# Mutating a minibinder against an acetolactate synthase 3 regulatory subunit domain protein

The target is an acetolactate synthase 3 regulatory subunit domain protein from Sphingomonadales.

Target sequence: MRNAPDHARMFIEFAAAEGAMVRMLGLVERRGFIVHRAAMAEQPCGRRATLALTVEPRDESRSIDRLALQLGRLHGVGRVDHETALIREQAA

Starting binder: PPPPPPLPLDFSSSNVDVELLKRSPRWLKESVQVYRLMLRDSKPGSVRHEKIRAALEQLEAAYEEVRRQ

Predicted complex (target, then binder):
Amino acid sequence: MRNAPDHARMFIEFAAAEGAMVRMLGLVERRGFIVHRAAMAEQPCGRRATLALTVEPRDESRSIDRLALQLGRLHGVGRVDHETALIREQAA
Amino acid sequence: PPPPPPLPLDFSSSNVDVELLKRSPRWLKESVQVYRLMLRDSKPGSVRHEKIRAALEQLEAAYEEVRRQ
């Protein structure tokens, strides 16, 4: 059996509109993920931004892949990427 | 290339880089709303809850300062 739920990093490209962060982070928490860190960077144009999240599922029933798909359906959200943080740091 | 250091929100820390956030008033406003959401979702009495509450106080003060200037 895999270890307890690991931290995952998510990278979300989105239109820099009011309320976007609240909607994205609200969805993440509603889907049973704990947000540990959030880091937001605006692109030079000011119209788009990237949100980098470090999240932890509350239990093994939470799917990061499904979360990413649901985030991508939010208005103004574009590309959503994610990766598992634990093993990748050691493999580096 | 990775973007410049983003506006970090660390929900395990009671400290916030208010100097950085004050340079981006719209993101500061969003950060206040995010912390209010995280506070509501955190377990009362937990270390996480207390850290978020302390950070939110700093953010609200910084936002009020920027708004009044």

All structures and binding changes here are computed predictions, not laboratory measurements.

## Leu9→Ile

The Leu9→Ile variant shows reduced predicted binding. Binder position 9 lies in a strand, packing against target Ala38 and sharing a backbone hydrogen bond with it. Isoleucine keeps both interactions, but binder Phe11 loses contact with target Arg37. Branching closer to the backbone may disturb the local fit.

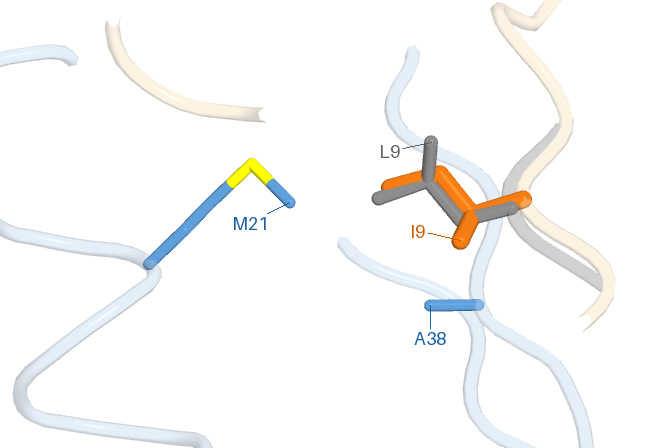
Leu9→Ile near target Met21 and Ala38, with the old side chain gray, the new one orange and target residues blue. In every panel, a dashed line is a polar contact in that particular model; the text follows the consensus of the predictions, so the two can differ.

## Leu9→Trp

From what the model says, Leu9→Trp likely diminishes binding. Tryptophan holds on to target Ala38 and also reaches Met21, yet binder Phe11 again loses target Arg37. The double ring may be too bulky to fit without displacing a neighbor.

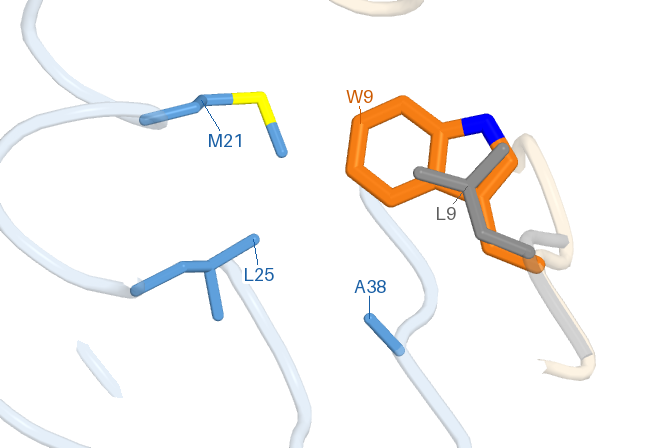
Leu9→Trp with target Met21, Leu25 and Ala38.

## Asp10→Gln

Asp10→Gln seems to diminish predicted affinity sharply. In the binder's strand, Asp10 lies against target Arg37 and forms a salt bridge with it. Neutral glutamine cannot pair charges, which may contribute, but the variant has no reliable placement on the target to inspect.

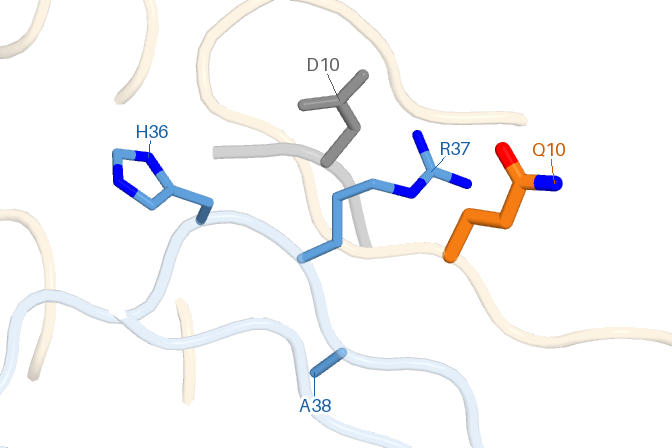
Asp10→Gln overlaid on the earlier pose, with target His36, Arg37 and Ala38.

## Phe11→Asn

Phe11→Asn leaves the design a weaker binder in the model. From a binder loop, Phe11 covers target Val35, His36 and Arg37 and makes a backbone hydrogen bond to His36. Small, polar asparagine keeps no lasting contact. The binder shifts, forming some new interactions but losing its strand's hydrogen bonds to target Ala38 and Met40. The ring probably anchors that strand.

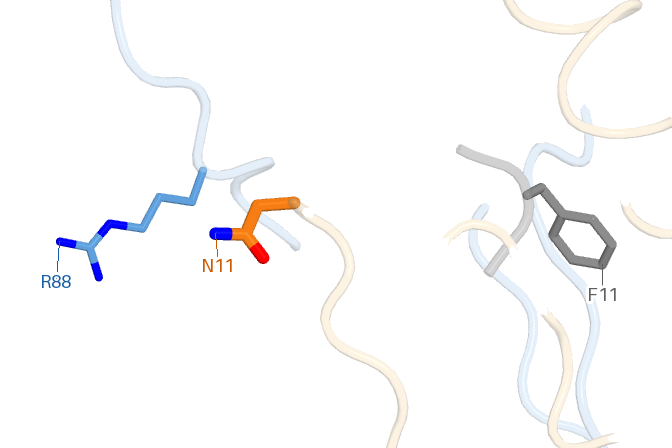
Phe11→Asn with the old binder overlaid on the new pose, showing target Arg88.

## Met38→Leu

The Met38→Leu variant, set against the running best, is predicted to be a stronger binder. In the binder's second helix, Met38 touches target Leu25, Glu29 and Val35, whereas leucine touches only Glu29. Binder Phe11 gains target Ala38, while binder Asp10 loses its salt bridge. The shorter, less flexible side chain may let Phe11 settle more closely. This variant becomes the running best.

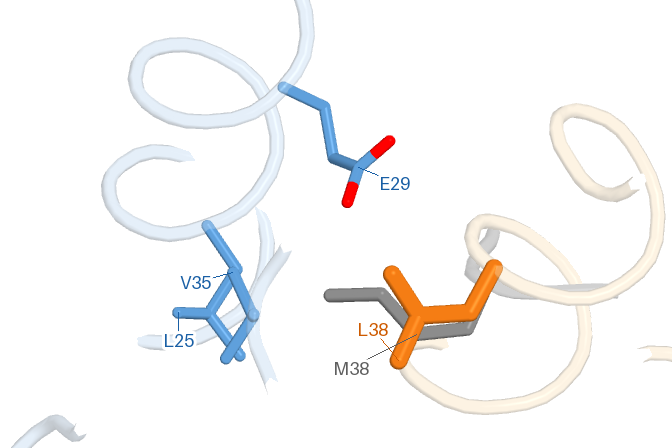
Met38→Leu with target Leu25, Glu29 and Val35.

## Leu37→Glu

With Leu37→Glu, the binder is expected to bind less strongly. Leu37, on the same binder helix, rests against target Leu25, while glutamate contacts target Val22 instead. Binder Asp10 regains its salt bridge, but that apparently cannot offset placing a charge against a hydrophobic surface.

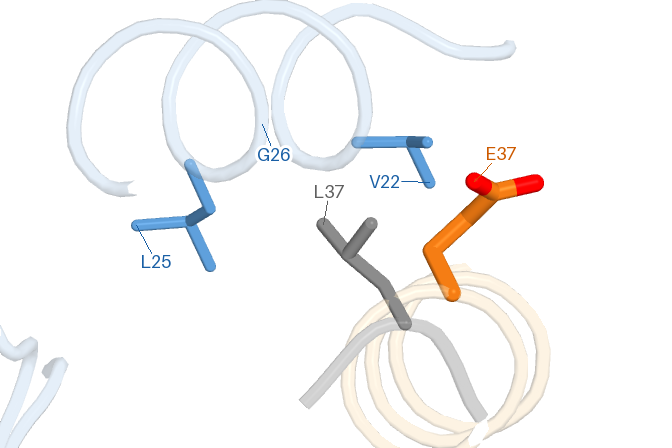
Leu37→Glu with target Val22, Leu25 and Gly26.

## Leu7→Phe

The Leu7→Phe variant shows essentially unchanged predicted binding. This binder strand position keeps its backbone hydrogen bond to target Met40, although the ring lacks leucine's packing there. The backbone interaction may matter more than the side chain. The running best keeps Leu7.

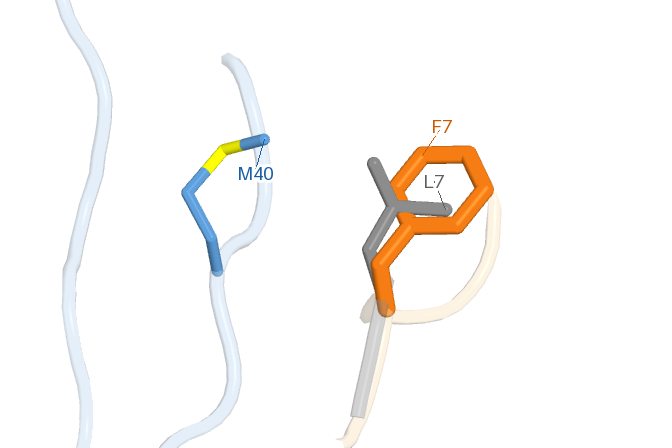
Leu7→Phe with target Met40.

## Leu7→Ile, Ser31→Asp, Leu37→Ala and Leu38→Met

According to the model, combining Leu7→Ile, Ser31→Asp, Leu37→Ala and Leu38→Met likely diminishes binding greatly. No dependable complex emerges. The mutations alter the strand residue facing target Met40, add a charge at a helix position with no stable target contact, trim the side chain facing target Leu25 and restore the earlier methionine. Their individual effects cannot be separated.

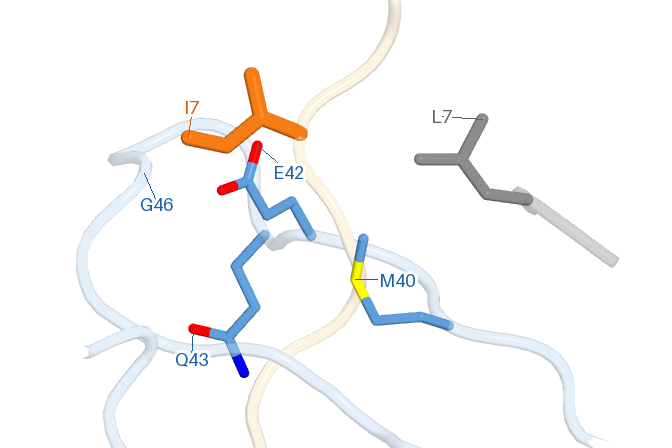
Leu7→Ile overlaid on the earlier pose, with target Met40, Glu42, Gln43 and Gly46.

## Asp41→Asn

Asp41→Asn seems to leave predicted affinity intact. Asp41, in the binder's second helix, sits near the like charge of target Glu29. Asparagine removes that repulsion but only grazes target Glu29 and Arg58. Neutralizing the charge brings no clear gain here, and the mutation is not kept.

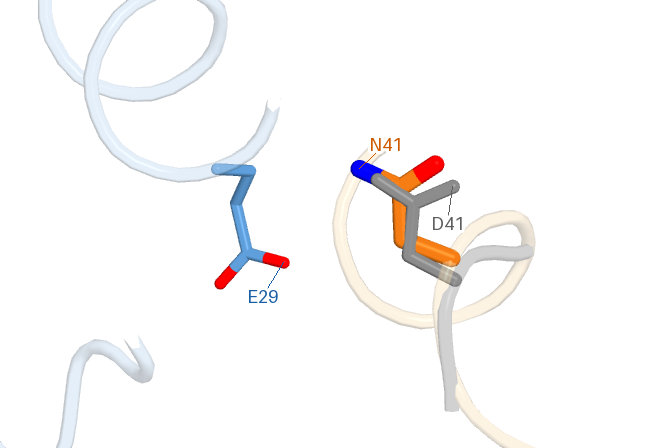
Asp41→Asn with target Glu29.

## Leu9→Trp, Asp10→Tyr, Trp27→His and Arg48→Leu

Together, Leu9→Trp, Asp10→Tyr, Trp27→His and Arg48→Leu leave a far weaker predicted binder. The model cannot place it with confidence. Binder Trp27 normally spans target Phe14, Ala16, Met21, Met40 and Glu42, hydrogen bonding to the last, and histidine offers much less surface. Leucine cannot reproduce the hydrogen bond from binder Arg48 to the backbone of target Val35. With two strand positions also altered, no single mutation can be blamed.

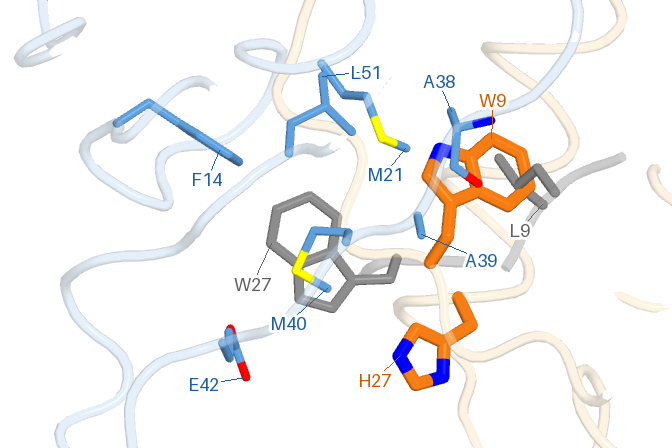
Trp27→His and Leu9→Trp overlaid on the earlier pose, with target residues including Phe14, Met21, Ala38, Met40 and Glu42.

## Pro6→Glu

The Pro6→Glu variant, compared with the running best, is an equivalent binder in the model. Pro6, in the loop before the binder's strand, only brushes target Met40 and Ala41. Glutamate brushes these and Ala39, with no charged partner among them. Proline stays.

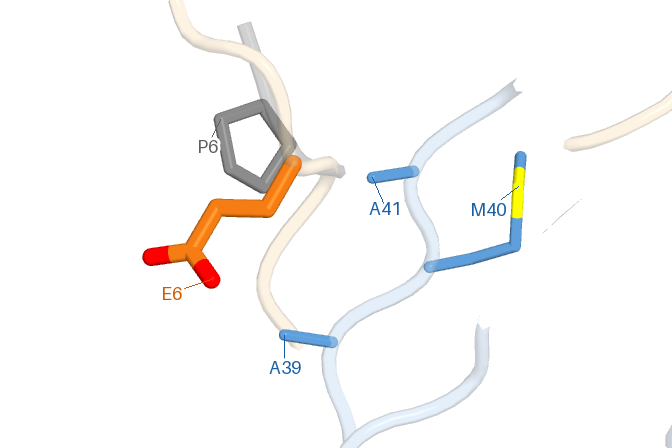
Pro6→Glu with target Ala39, Met40 and Ala41.

## Val34→His

If the binder carries Val34→His, it is predicted to bind far less strongly. Val34, in its second helix, nestles against Met21, Val22 and Leu25 of a target helix. The variant has no trustworthy pose, but a larger, polar ring is plausibly a poor match for this hydrophobic patch.

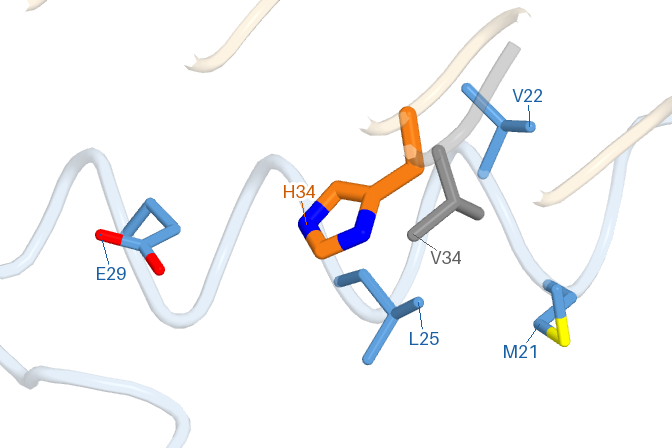
Val34→His with target Met21, Val22, Leu25 and Glu29.

## Asp10→Leu

The Asp10→Leu variant shows greatly reduced predicted binding. Binder Asp10 lies against target Arg37, but Leu10 instead takes over the backbone hydrogen bond to target Ala38 from binder Leu9. Binder Phe11 loses its hold on target His36 and Arg37, although binder Leu37 gains target Gly26.

The strand appears to slip out of register. Since the running best lacks the Asp10 salt bridge, and glutamine also fares badly, aspartate may serve mainly to keep the strand aligned.

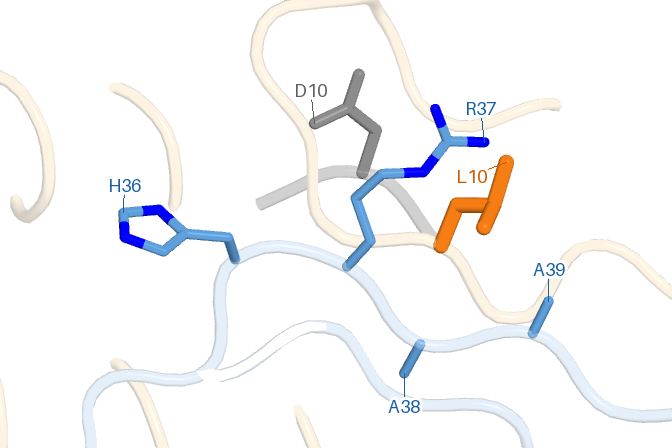
Asp10→Leu with target His36, Arg37, Ala38 and Ala39.

## Pro6→Lys

From what the model says, Pro6→Lys likely has no effect on binding. Lysine only skims target Met40. This binder loop position tolerates either charge, as suits a residue at the rim of the interface. The running best is unchanged.

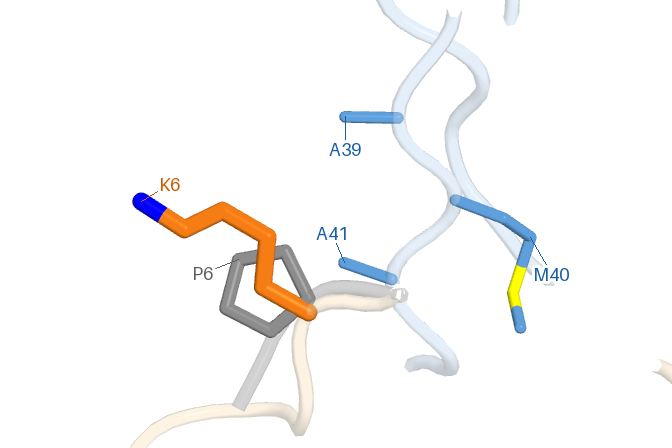
Pro6→Lys with target Ala39, Met40 and Ala41.

## Leu7→Phe, Phe11→Trp, Glu30→Met and Leu37→Ile

The combination of Leu7→Phe, Phe11→Trp, Glu30→Met and Leu37→Ile seems to diminish predicted affinity severely. Its placement is uncertain. Methionine cannot replace the hydrogen bonds from binder Glu30 to the backbone of target Gly19 and Met21. Tryptophan may crowd the site around target Val35, and isoleucine reshapes the contact with target Leu25. Leu7→Phe is tolerated alone, but the cause remains unresolved.

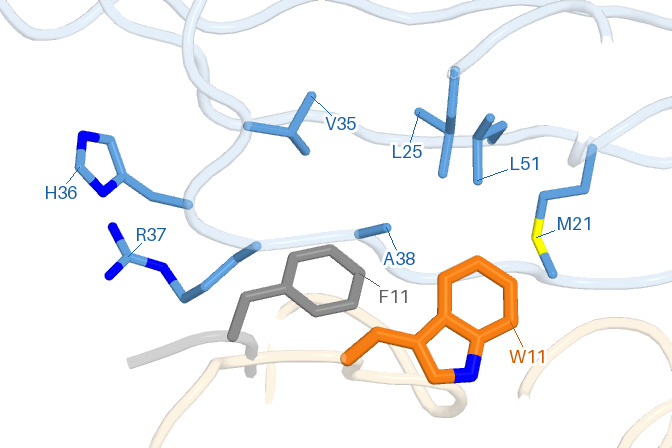
Phe11→Trp overlaid on the earlier pose, with target residues including Val35, His36, Arg37 and Ala38.

## Val34→Leu

Val34→Leu leaves the design a weaker predicted binder. Leucine touches the same target residues as valine, Met21, Val22 and Leu25, so the contacts do not explain the loss. Taken with the histidine variant, it suggests there is little room for a larger side chain.

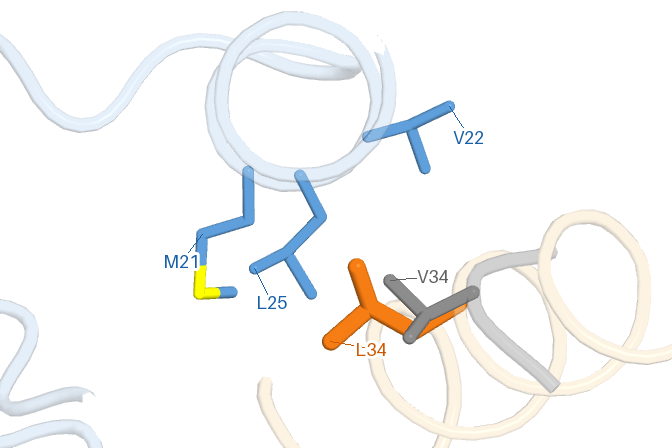
Val34→Leu with target Met21, Val22 and Leu25.

## Leu9→Phe

The Leu9→Phe variant, set against the running best, is modelled as a stronger binder. Phenylalanine keeps the backbone hydrogen bond to target Ala38 and packs against both Ala38 and Met21. Binder Glu30 also gains hydrogen bonds to the backbone of target Ala20 and Val22.

Tryptophan reaches Met21 too, though in the starting design, so that contact alone is unlikely to explain the gain. A single ring may fill the space without crowding it. This variant becomes the running best.

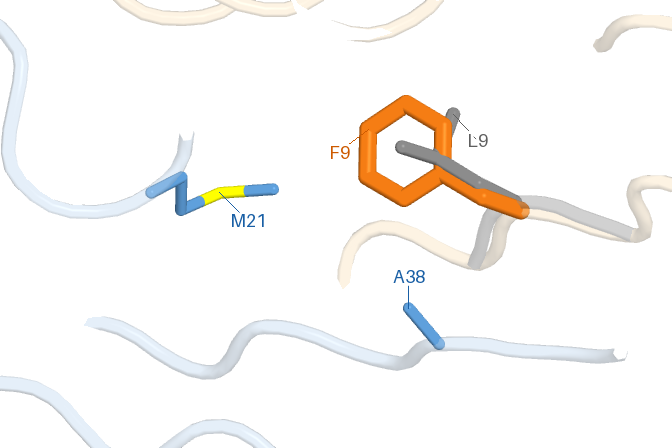
Leu9→Phe with target Met21 and Ala38.

## Pro6→Ile, Leu7→Phe, Pro8→Ile and Asp41→Asn

With Pro6→Ile, Leu7→Phe, Pro8→Ile and Asp41→Asn, the binder is expected to bind more strongly. Both isoleucines, like the prolines, touch the target's strand only lightly. Binder Phe7 keeps the hydrogen bond and packing with target Met40, and binder Asn41 hydrogen bonds to target Glu29 where aspartate brought a like charge. Binder Pro4 gains target Glu42, while binder Asp10 loses target Arg37.

Leu7→Phe and Asp41→Asn each make little difference alone in an earlier design, and no mutation can be singled out here. All four enter the running best.

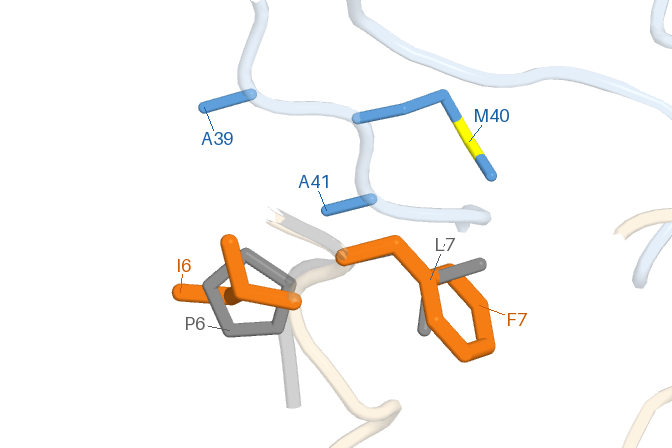
Leu7→Phe and Pro6→Ile with target Ala39, Met40 and Ala41.

## Arg26→His

The Arg26→His variant shows about the same predicted binding. Arg26, in the binder's second helix, now makes only glancing contact with target Ala16, Glu42 and Gly46. Histidine forms a hydrogen bond to Glu42, perhaps too exposed to add much. The running best keeps arginine.

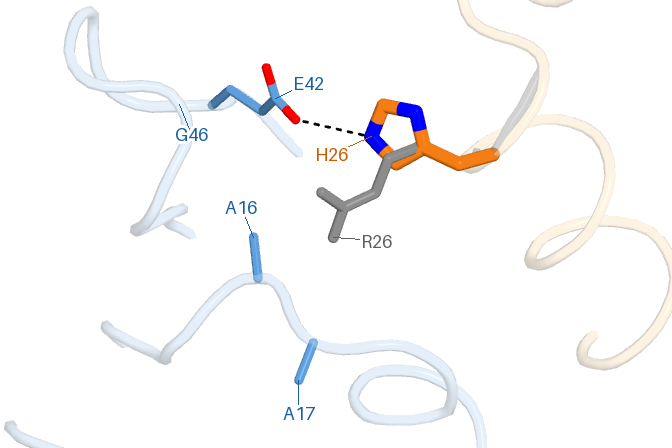
Arg26→His with target Ala16, Ala17, Glu42 and Gly46.

## What the predictions favor

The best design overall carries Pro6→Ile, Leu7→Phe, Pro8→Ile, Leu9→Phe, Met38→Leu and Asp41→Asn. It is predicted to bind far better than the starting design, with a confidently modelled interface.

Final binder: PPPPPIFIFDFSSSNVDVELLKRSPRWLKESVQVYRLLLRNSKPGSVRHEKIRAALEQLEAAYEEVRRQ

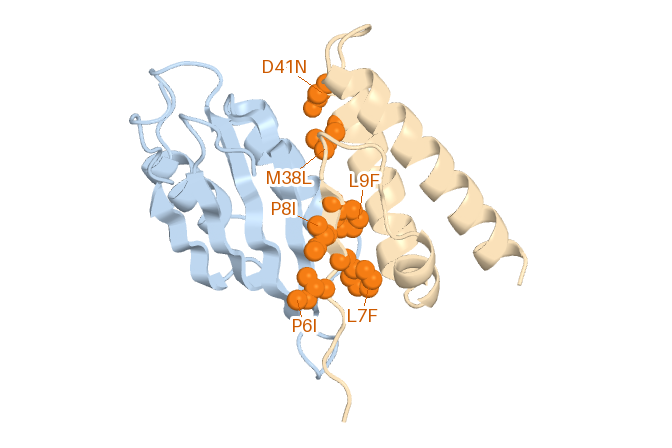
The final complex, with the target pale blue, the binder pale orange and side chains that differ from the start as orange spheres.

The predictions favor a binder strand paired with the target's own, with backbone hydrogen bonds from binder positions 7, 9 and 11 to target Met40, Ala38 and His36. Phenylalanine suits positions 9 and 11, position 7 accepts leucine or phenylalanine, and position 10 does best with aspartate.

On the binder's second helix, they favor a compact valine at 34 and leucine at 37 against the target's hydrophobic patch around Leu25, with leucine at 38 and a neutral hydrogen bond partner at 41 facing target Glu29. Binder Trp27 supplies broad packing, Glu30 and Arg48 bond to the target's backbone, and Lys29 and Arg48 pair with target Glu18 and Glu29, though none of these is tested alone. Binder positions 6 and 26 tolerate the changes tried.

In the binder, the predictions argue against isoleucine or tryptophan at 9, replacing Asp10, a small polar residue at 11, a larger side chain at 34 and a negative charge at 37.